# Side-chain swaps in a nanobody against a GIY-YIG nuclease

The target is a GIY-YIG nuclease family protein from Bacteroidota, possibly just one domain of it.

Target sequence: MKQEFVVYILYSVKNKKTYVGITNNLIERFKSHNERGHGWTQKYRPWIVVWVEFFQDKEKARKKERYFKSGSGHYAKIKIIHDFLQTSGSYSSDS

Starting nanobody: EVQLVESGGGVVQPGGSLRLSCVASRIGYILDIVAWYRQTPGNQRDWLATILIAGTTNYADSVKGRFTVSRDNAKNTVYLQMNSLRPEDTALYYCRDVLAGYWGQGTLVTVSS

Co-folded model of the target and the binder:
């Protein structure tokens, strides 16, 4: 009965969209975004996970989520996405 | 069915170091987001560190500065370098493929004089 709160960042390479979320079940939440859900993120499939950070305390997780959604967290998200694209998605910069 | 396999556990003295490895049992299975956990008897698994396929990492406060997670994508292997080991680091250590939900069986680390 482990309590895990996950702050995650999704990136849509095709649409150049970013989504910041918090969940206690990352696997099901990710499937909802990419496969089963009918919300905002459906429009920008497919999504990839570019950040995962675990917390035992929900308030600490919420603070991190708010940081990423804020202006001061904006550059941190851009750096995370840039580093991801440079190491695993570098081939996509040519096409 | 994919199984993850941890290795590199053993008995070390306080202040010592160990490097754990995590591989997939199936040829061709590519490890994606991998997290390390540890478990002591009677307790739930504690998250320690995460590494993404691109190499981005993050750590629990309890191990920052002592543990380093890394990966070699050519070998499809993830490592946990554990330095400055303490008796409280004694645990069964697991790797997990976070999005696929696969766990290993664990490798035992004992820190004892």
């Amino acid at each position: 009965m482990k309590q895990e709160f996950v702050v995650y960042i999704l990136y849509s390479v095709k649409n150049k969209k970013t989504y910041v979320g918090i969940t206690n079940n990352l696997i099901e939440r990710f499937k909802s975004h990419n496969e089963r859900g009918h919300g905002w993120t459906q429009k920008y499939r497919p999504w990839i996970v570019v950040w995962v950070e675990f917390f035992q305390d929900k308030e600490k997780a919420r603070k991190k989520e708010r940081y990423f959604k804020s202006g001061s967290g904006h550059y941190a998200k851009i750096k995370i996405i840039h580093d991801f694209l440079q190491t695993s998605g570098s081939y996509s910069s040519d096409s | 069915e994919v199984q993850l396999v941890e290795s590199g556990g053993g008995v070390v003295q306080p202040g010592g170091s160990l490097r754990l490895s995590c591989v997939a049992s199936r040829i061709g299975y590519i490890l994606d987001i991998v997290a390390w956990y540890r478990q002591t008897p009677g307790n739930q698994r504690d998250w320690l560190a995460t590494i993404l396929i691109a190499g981005t990492t993050n750590y629990a406060d309890s191990v920052k500065g002592r543990f380093t997670v890394s990966r070699d994508n050519a070998k499809n292997t993830v490592y946990l370098q554990m330095n400055s080991l303490r008796p409280e680091d004694t645990a069964l250590y697991y790797c997990r493929d976070v999005l696929a939900g696969y766990w290993g069986q664990g490798t035992l680390v004992t820190v004892s004089s």

The site spans the target's V49–F55 strand, helix residues including L26, F30 and F84, and loop residues near both ends of the chain. Numbering runs sequentially along each chain, without an antibody scheme.

All structures and outcomes here are computed predictions, and none has been measured. Each step makes one or two swaps in the parent, the best nanobody so far.

## CDR3 and the strand edge

What happens when CDR3 takes L99F and G101A?

Prediction: The variant ranks far worse. L99 rests against target L26 and F30, and G101 grazes target I27, but the variant cannot be placed reliably. Added bulk may be responsible, though the swaps cannot be separated here.

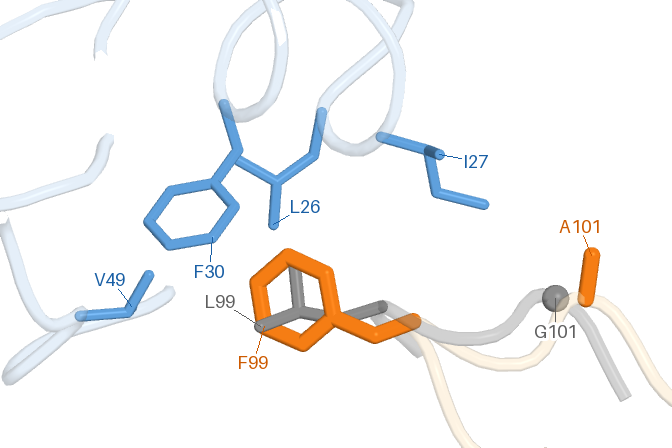
L99F and G101A near target L26, I27, F30 and V49, with old side chains gray, new ones orange and target residues blue. Dashes in these pictures mark polar contacts in a single prediction; the text goes by what most predictions agree on, which may be fewer bonds.

How do N58L in CDR2 and G101H in CDR3 fare?

Prediction: Predicted affinity decreases. L58 keeps target W51 and adds E53, while H101 leans on target I27. Leucine, however, cannot make the asparagine's hydrogen bond to the target's V52 backbone, which may be part of the cost.

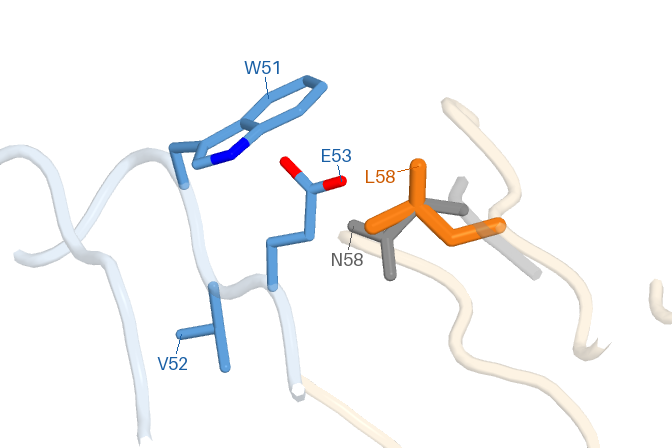
N58L beside target W51, V52 and E53.

What does L99K do?

Prediction: It is predicted to impair binding. The lysine gives up target L26 and F30 for V49. A charged side chain is probably a poor match for this hydrophobic patch.

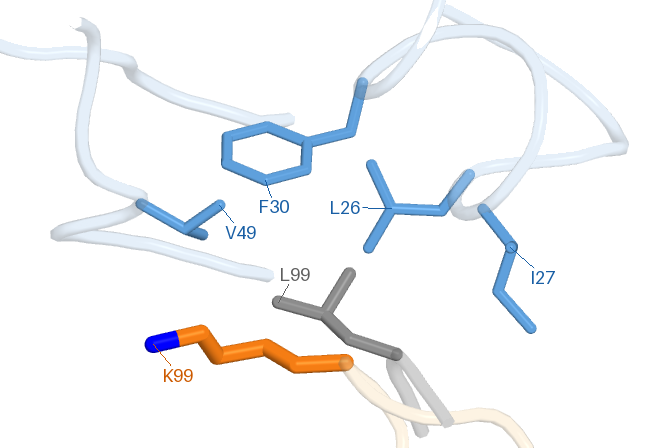
L99K near target L26, I27, F30 and V49.

## CDR2 and its neighbours

Does I53P make a difference?

Prediction: The swap is predicted to be tolerated, with little change in rank, and the parent stays. Neither residue holds a lasting contact with the target, so there seems little to lose.

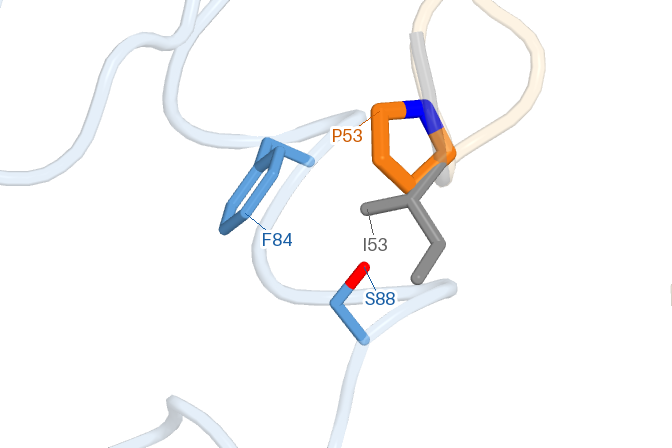
I53P near target F84 and S88.

What about T56K?

Prediction: It ranks better and becomes the parent. Threonine only brushes target W51, whereas lysine lies against it, plausibly using its long hydrocarbon stem. Framework contacts also shift: binder R45 pairs backbones with target K2, and binder D46 meets that residue too. The gain may therefore not be purely local.

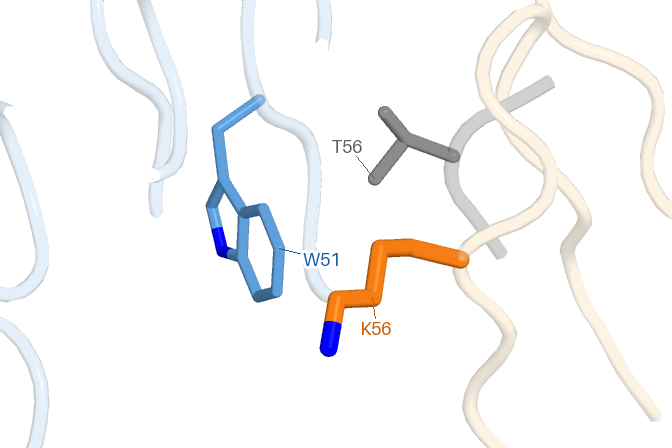
T56K beside target W51.

What follows from pairing T50P with I53R?

Prediction: The predicted effect is positive, and both swaps are carried forward. P50 keeps the threonine's contact with target F54 and adds V52, a reasonable setting for a nonpolar ring. R53 loses the contact I53 makes with target F84 in this parent and only skims T87 and S88. Binder W47 gains a hydrogen bond to the target's Q3 backbone. Neither swap can be credited alone.

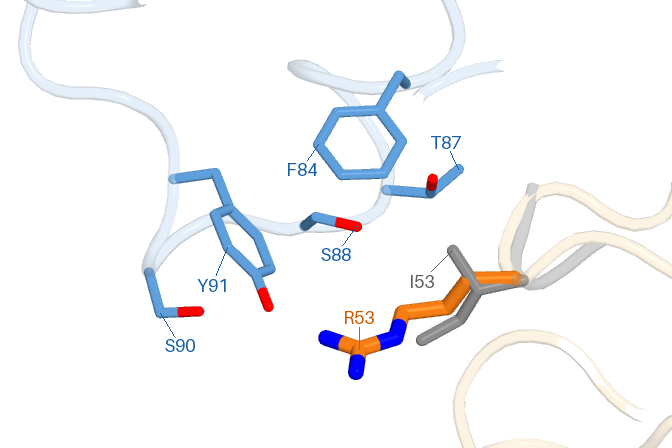
I53R near target F84, T87, S88 and Y91.

How does the parent respond to R53T with N58Y?

Prediction: It ranks far worse with these swaps. T53 reaches target F84, and Y58 lies against target W51 and E53. In this parent N58 hydrogen-bonds to the target's F54 backbone, and tyrosine loses that bond. Together with N58L, this suggests the amide matters, although both variants carry a second swap.

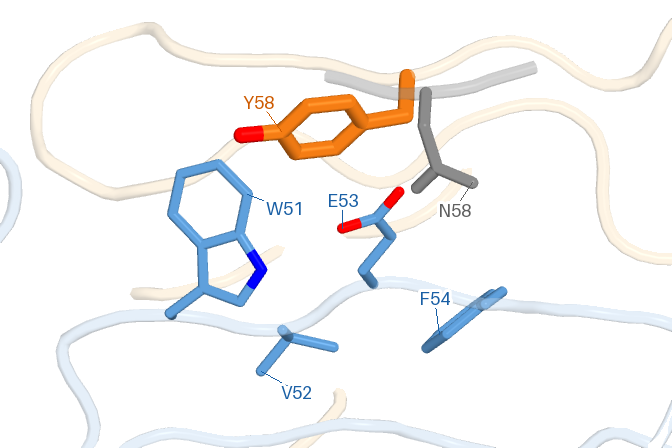
N58Y along target W51, V52, E53 and F54.

## The hydrophobic face

What do R53M in CDR2 and L99Y in CDR3 bring?

Prediction: The pair is predicted to be severely damaging. M53 settles against target T87. L99 now touches target L26 and V49, and tyrosine trades L26 for F30, while binder L52 loses target V52. The ring may be too large, but R53M could share the blame.

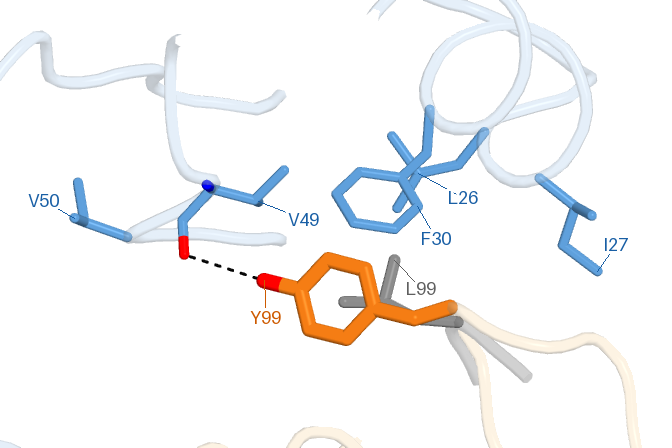
L99Y near target L26, F30 and V49.

How do P50F and R53W play out in CDR2?

Prediction: Predicted affinity decreases sharply, and no trustworthy binding geometry emerges. P50 already sits against target V52 and F54, so a phenyl ring may crowd the strand. The effect of tryptophan, replacing an arginine that skims target T87 and S88, cannot be separated out.

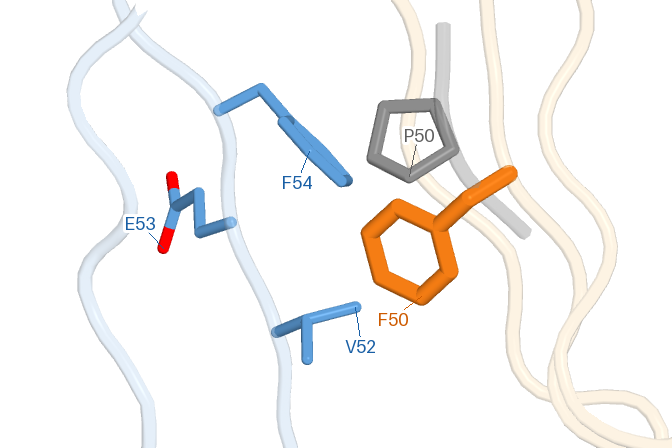
P50F beside target V52, E53 and F54.

Where do L99V and A100L leave the design?

Prediction: It ranks about the same, and the parent is kept. V99 holds target V49 and exchanges L26 for F30. A100 grazes target I27, but L100 finds no stable partner, while binder R53 gains a hydrogen bond to target S88. A smaller aliphatic residue appears adequate at 99.

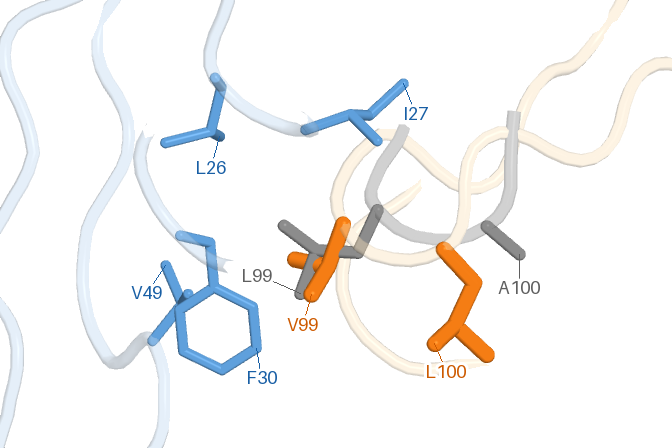
L99V and A100L near target L26, I27, F30 and V49.

What is the effect of K56S in CDR2?

Prediction: The predicted effect is neutral, and K56 stays. Serine still contacts target W51, so neither lysine's length nor its charge seems essential in this parent. That weakens the idea that the stem explains the gain from T56K.

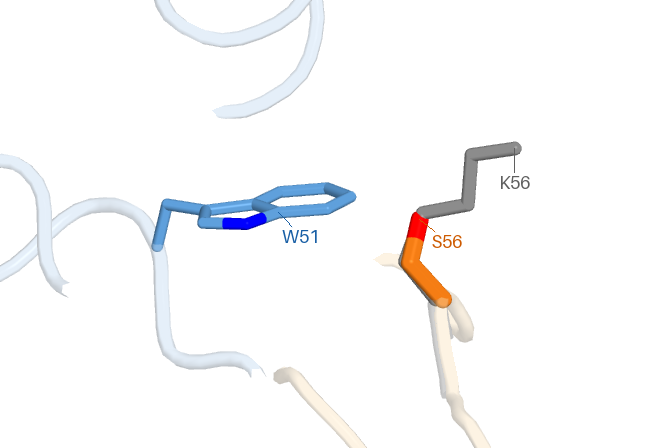
K56S beside target W51.

What does L99F do alone?

Prediction: It is predicted to impair binding greatly. Phenylalanine keeps target V49 and trades L26 for F30, and binder L52 loses target V52. Valine makes the same trade without evident cost, so ring size or shape is the likelier problem than the loss of L26.

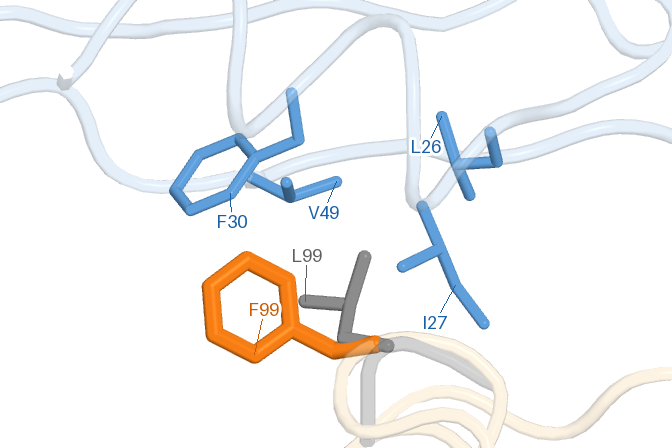
L99F near target L26, I27, F30 and V49.

How about I33D in CDR1 with L52Y in CDR2?

Prediction: The predicted effect is strongly negative, with no reliable model of the complex. In the parent, I33 covers target V49 and V52, and L52 meets target W51 and V52. Burying a carboxylate among valines is probably costly, and the bulkier tyrosine may contribute too.

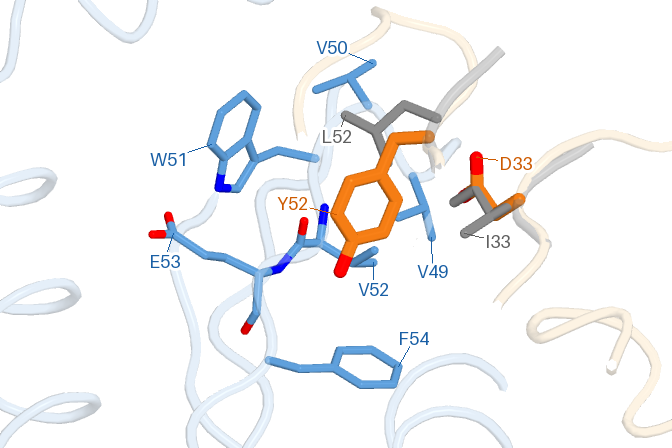
I33D and L52Y along target V49–F54, with the variant laid onto the parent's pose.

Does L99I change anything?

Prediction: It is predicted to be tolerated, without displacing the parent. Isoleucine retains target L26 and V49 and adds F30. It matches leucine in size and hydrophobicity, and the extra contact brings no clear advantage.

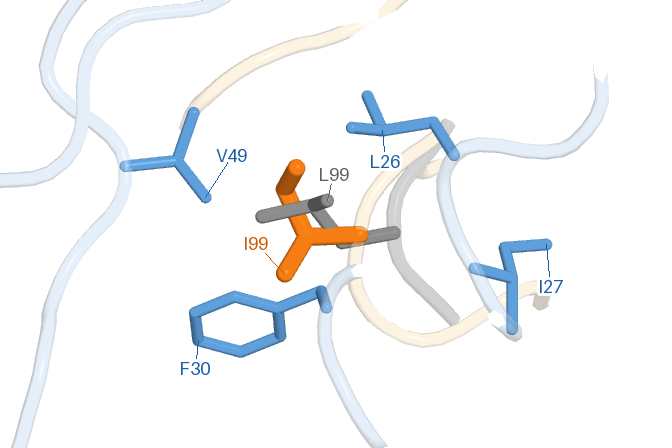
L99I near target L26, I27, F30 and V49.

What comes of I33F in CDR1?

Prediction: The variant ranks worse. The ring keeps target V52, leaves V49 and reaches L26 and F54. Meanwhile binder A35 and V98 both lose target F54, suggesting that the ring displaces its neighbours.

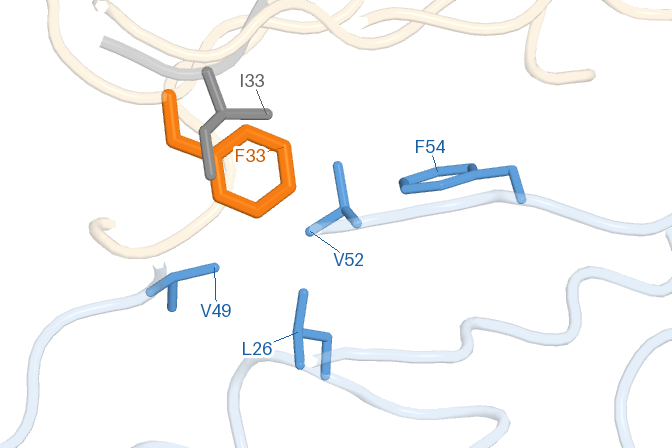
I33F among target L26, V49, V52 and F54.

How does V98W in CDR3 fare?

Prediction: Predicted affinity decreases steeply. Valine rests on target F54, whereas tryptophan leaves it for L26, V49 and V52. The indole may intrude on surface that binder I33 and L99 already cover.

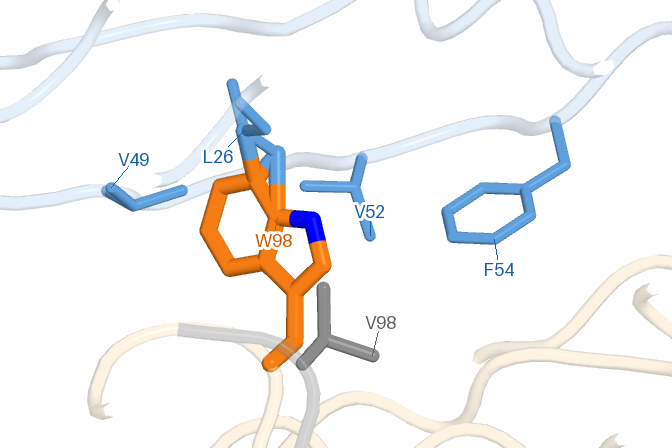
V98W among target L26, V49, V52 and F54.

## The CDR2 tip

What does G55I do?

Prediction: It is predicted to improve binding and is kept. Glycine has no persistent target contact, while isoleucine nestles against target F84 and T87, probably covering nonpolar surface that was left open. The framework shifts too: binder Y37 gains contact with target M1 and E4, while binder W47 loses its hold on Q3 and E4.

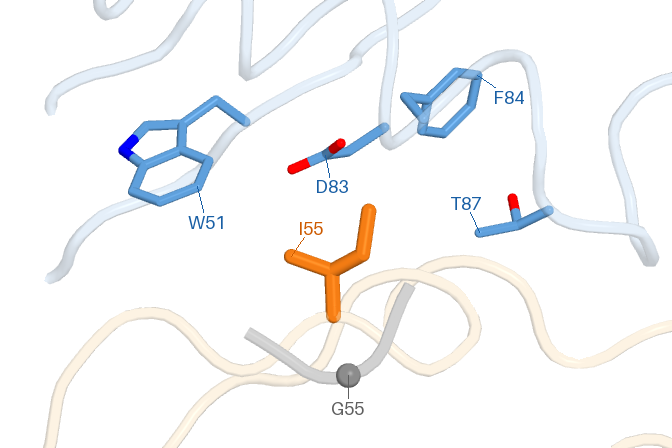
G55I near target W51, D83, F84 and T87.

## The resulting interface

The best design carries T50P, I53R, G55I and T56K. It ranks far better than the start, and its interface is modelled with confidence.

Final nanobody: EVQLVESGGGVVQPGGSLRLSCVASRIGYILDIVAWYRQTPGNQRDWLAPILRAIKTNYADSVKGRFTVSRDNAKNTVYLQMNSLRPEDTALYYCRDVLAGYWGQGTLVTVSS

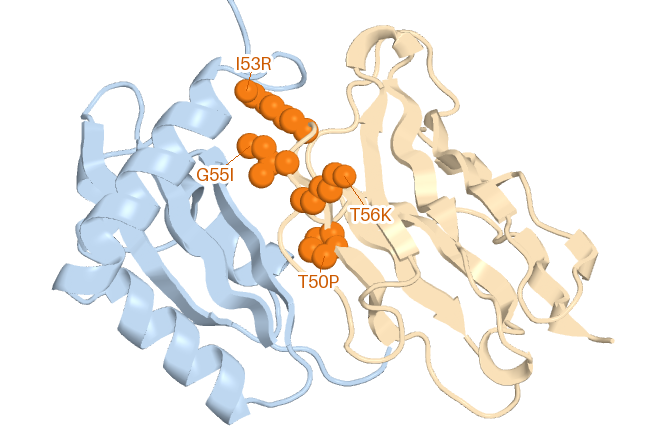
The final complex, with the target pale blue, the nanobody pale orange and side chains that differ from the start as orange spheres.

## What this target wants

The predictions favor compact, nonpolar side chains against target L26, F30, V49, V52 and F54. Binder I33, P50, L52, V98 and L99 line this face and the adjoining strand. Position 99 accepts isoleucine, and valine alongside A100L. Beside target F84 and T87, isoleucine is favored over glycine at binder position 55.

Polar contacts surround this core in the final model. Binder T57 and N58 hydrogen-bond to the target strand's backbone, and R53 to target T87. Binder D46, D61 and R96 form salt bridges with target K2, K60 and E4 respectively, though no step tests these. Position 56 takes lysine or serine.

The predictions argue against aromatic rings at 33, 98 and 99, and against lysine at 99. With less certainty, because the swaps come in pairs, they also disfavor aspartate at 33, aromatics at 50 and 52, and replacing N58.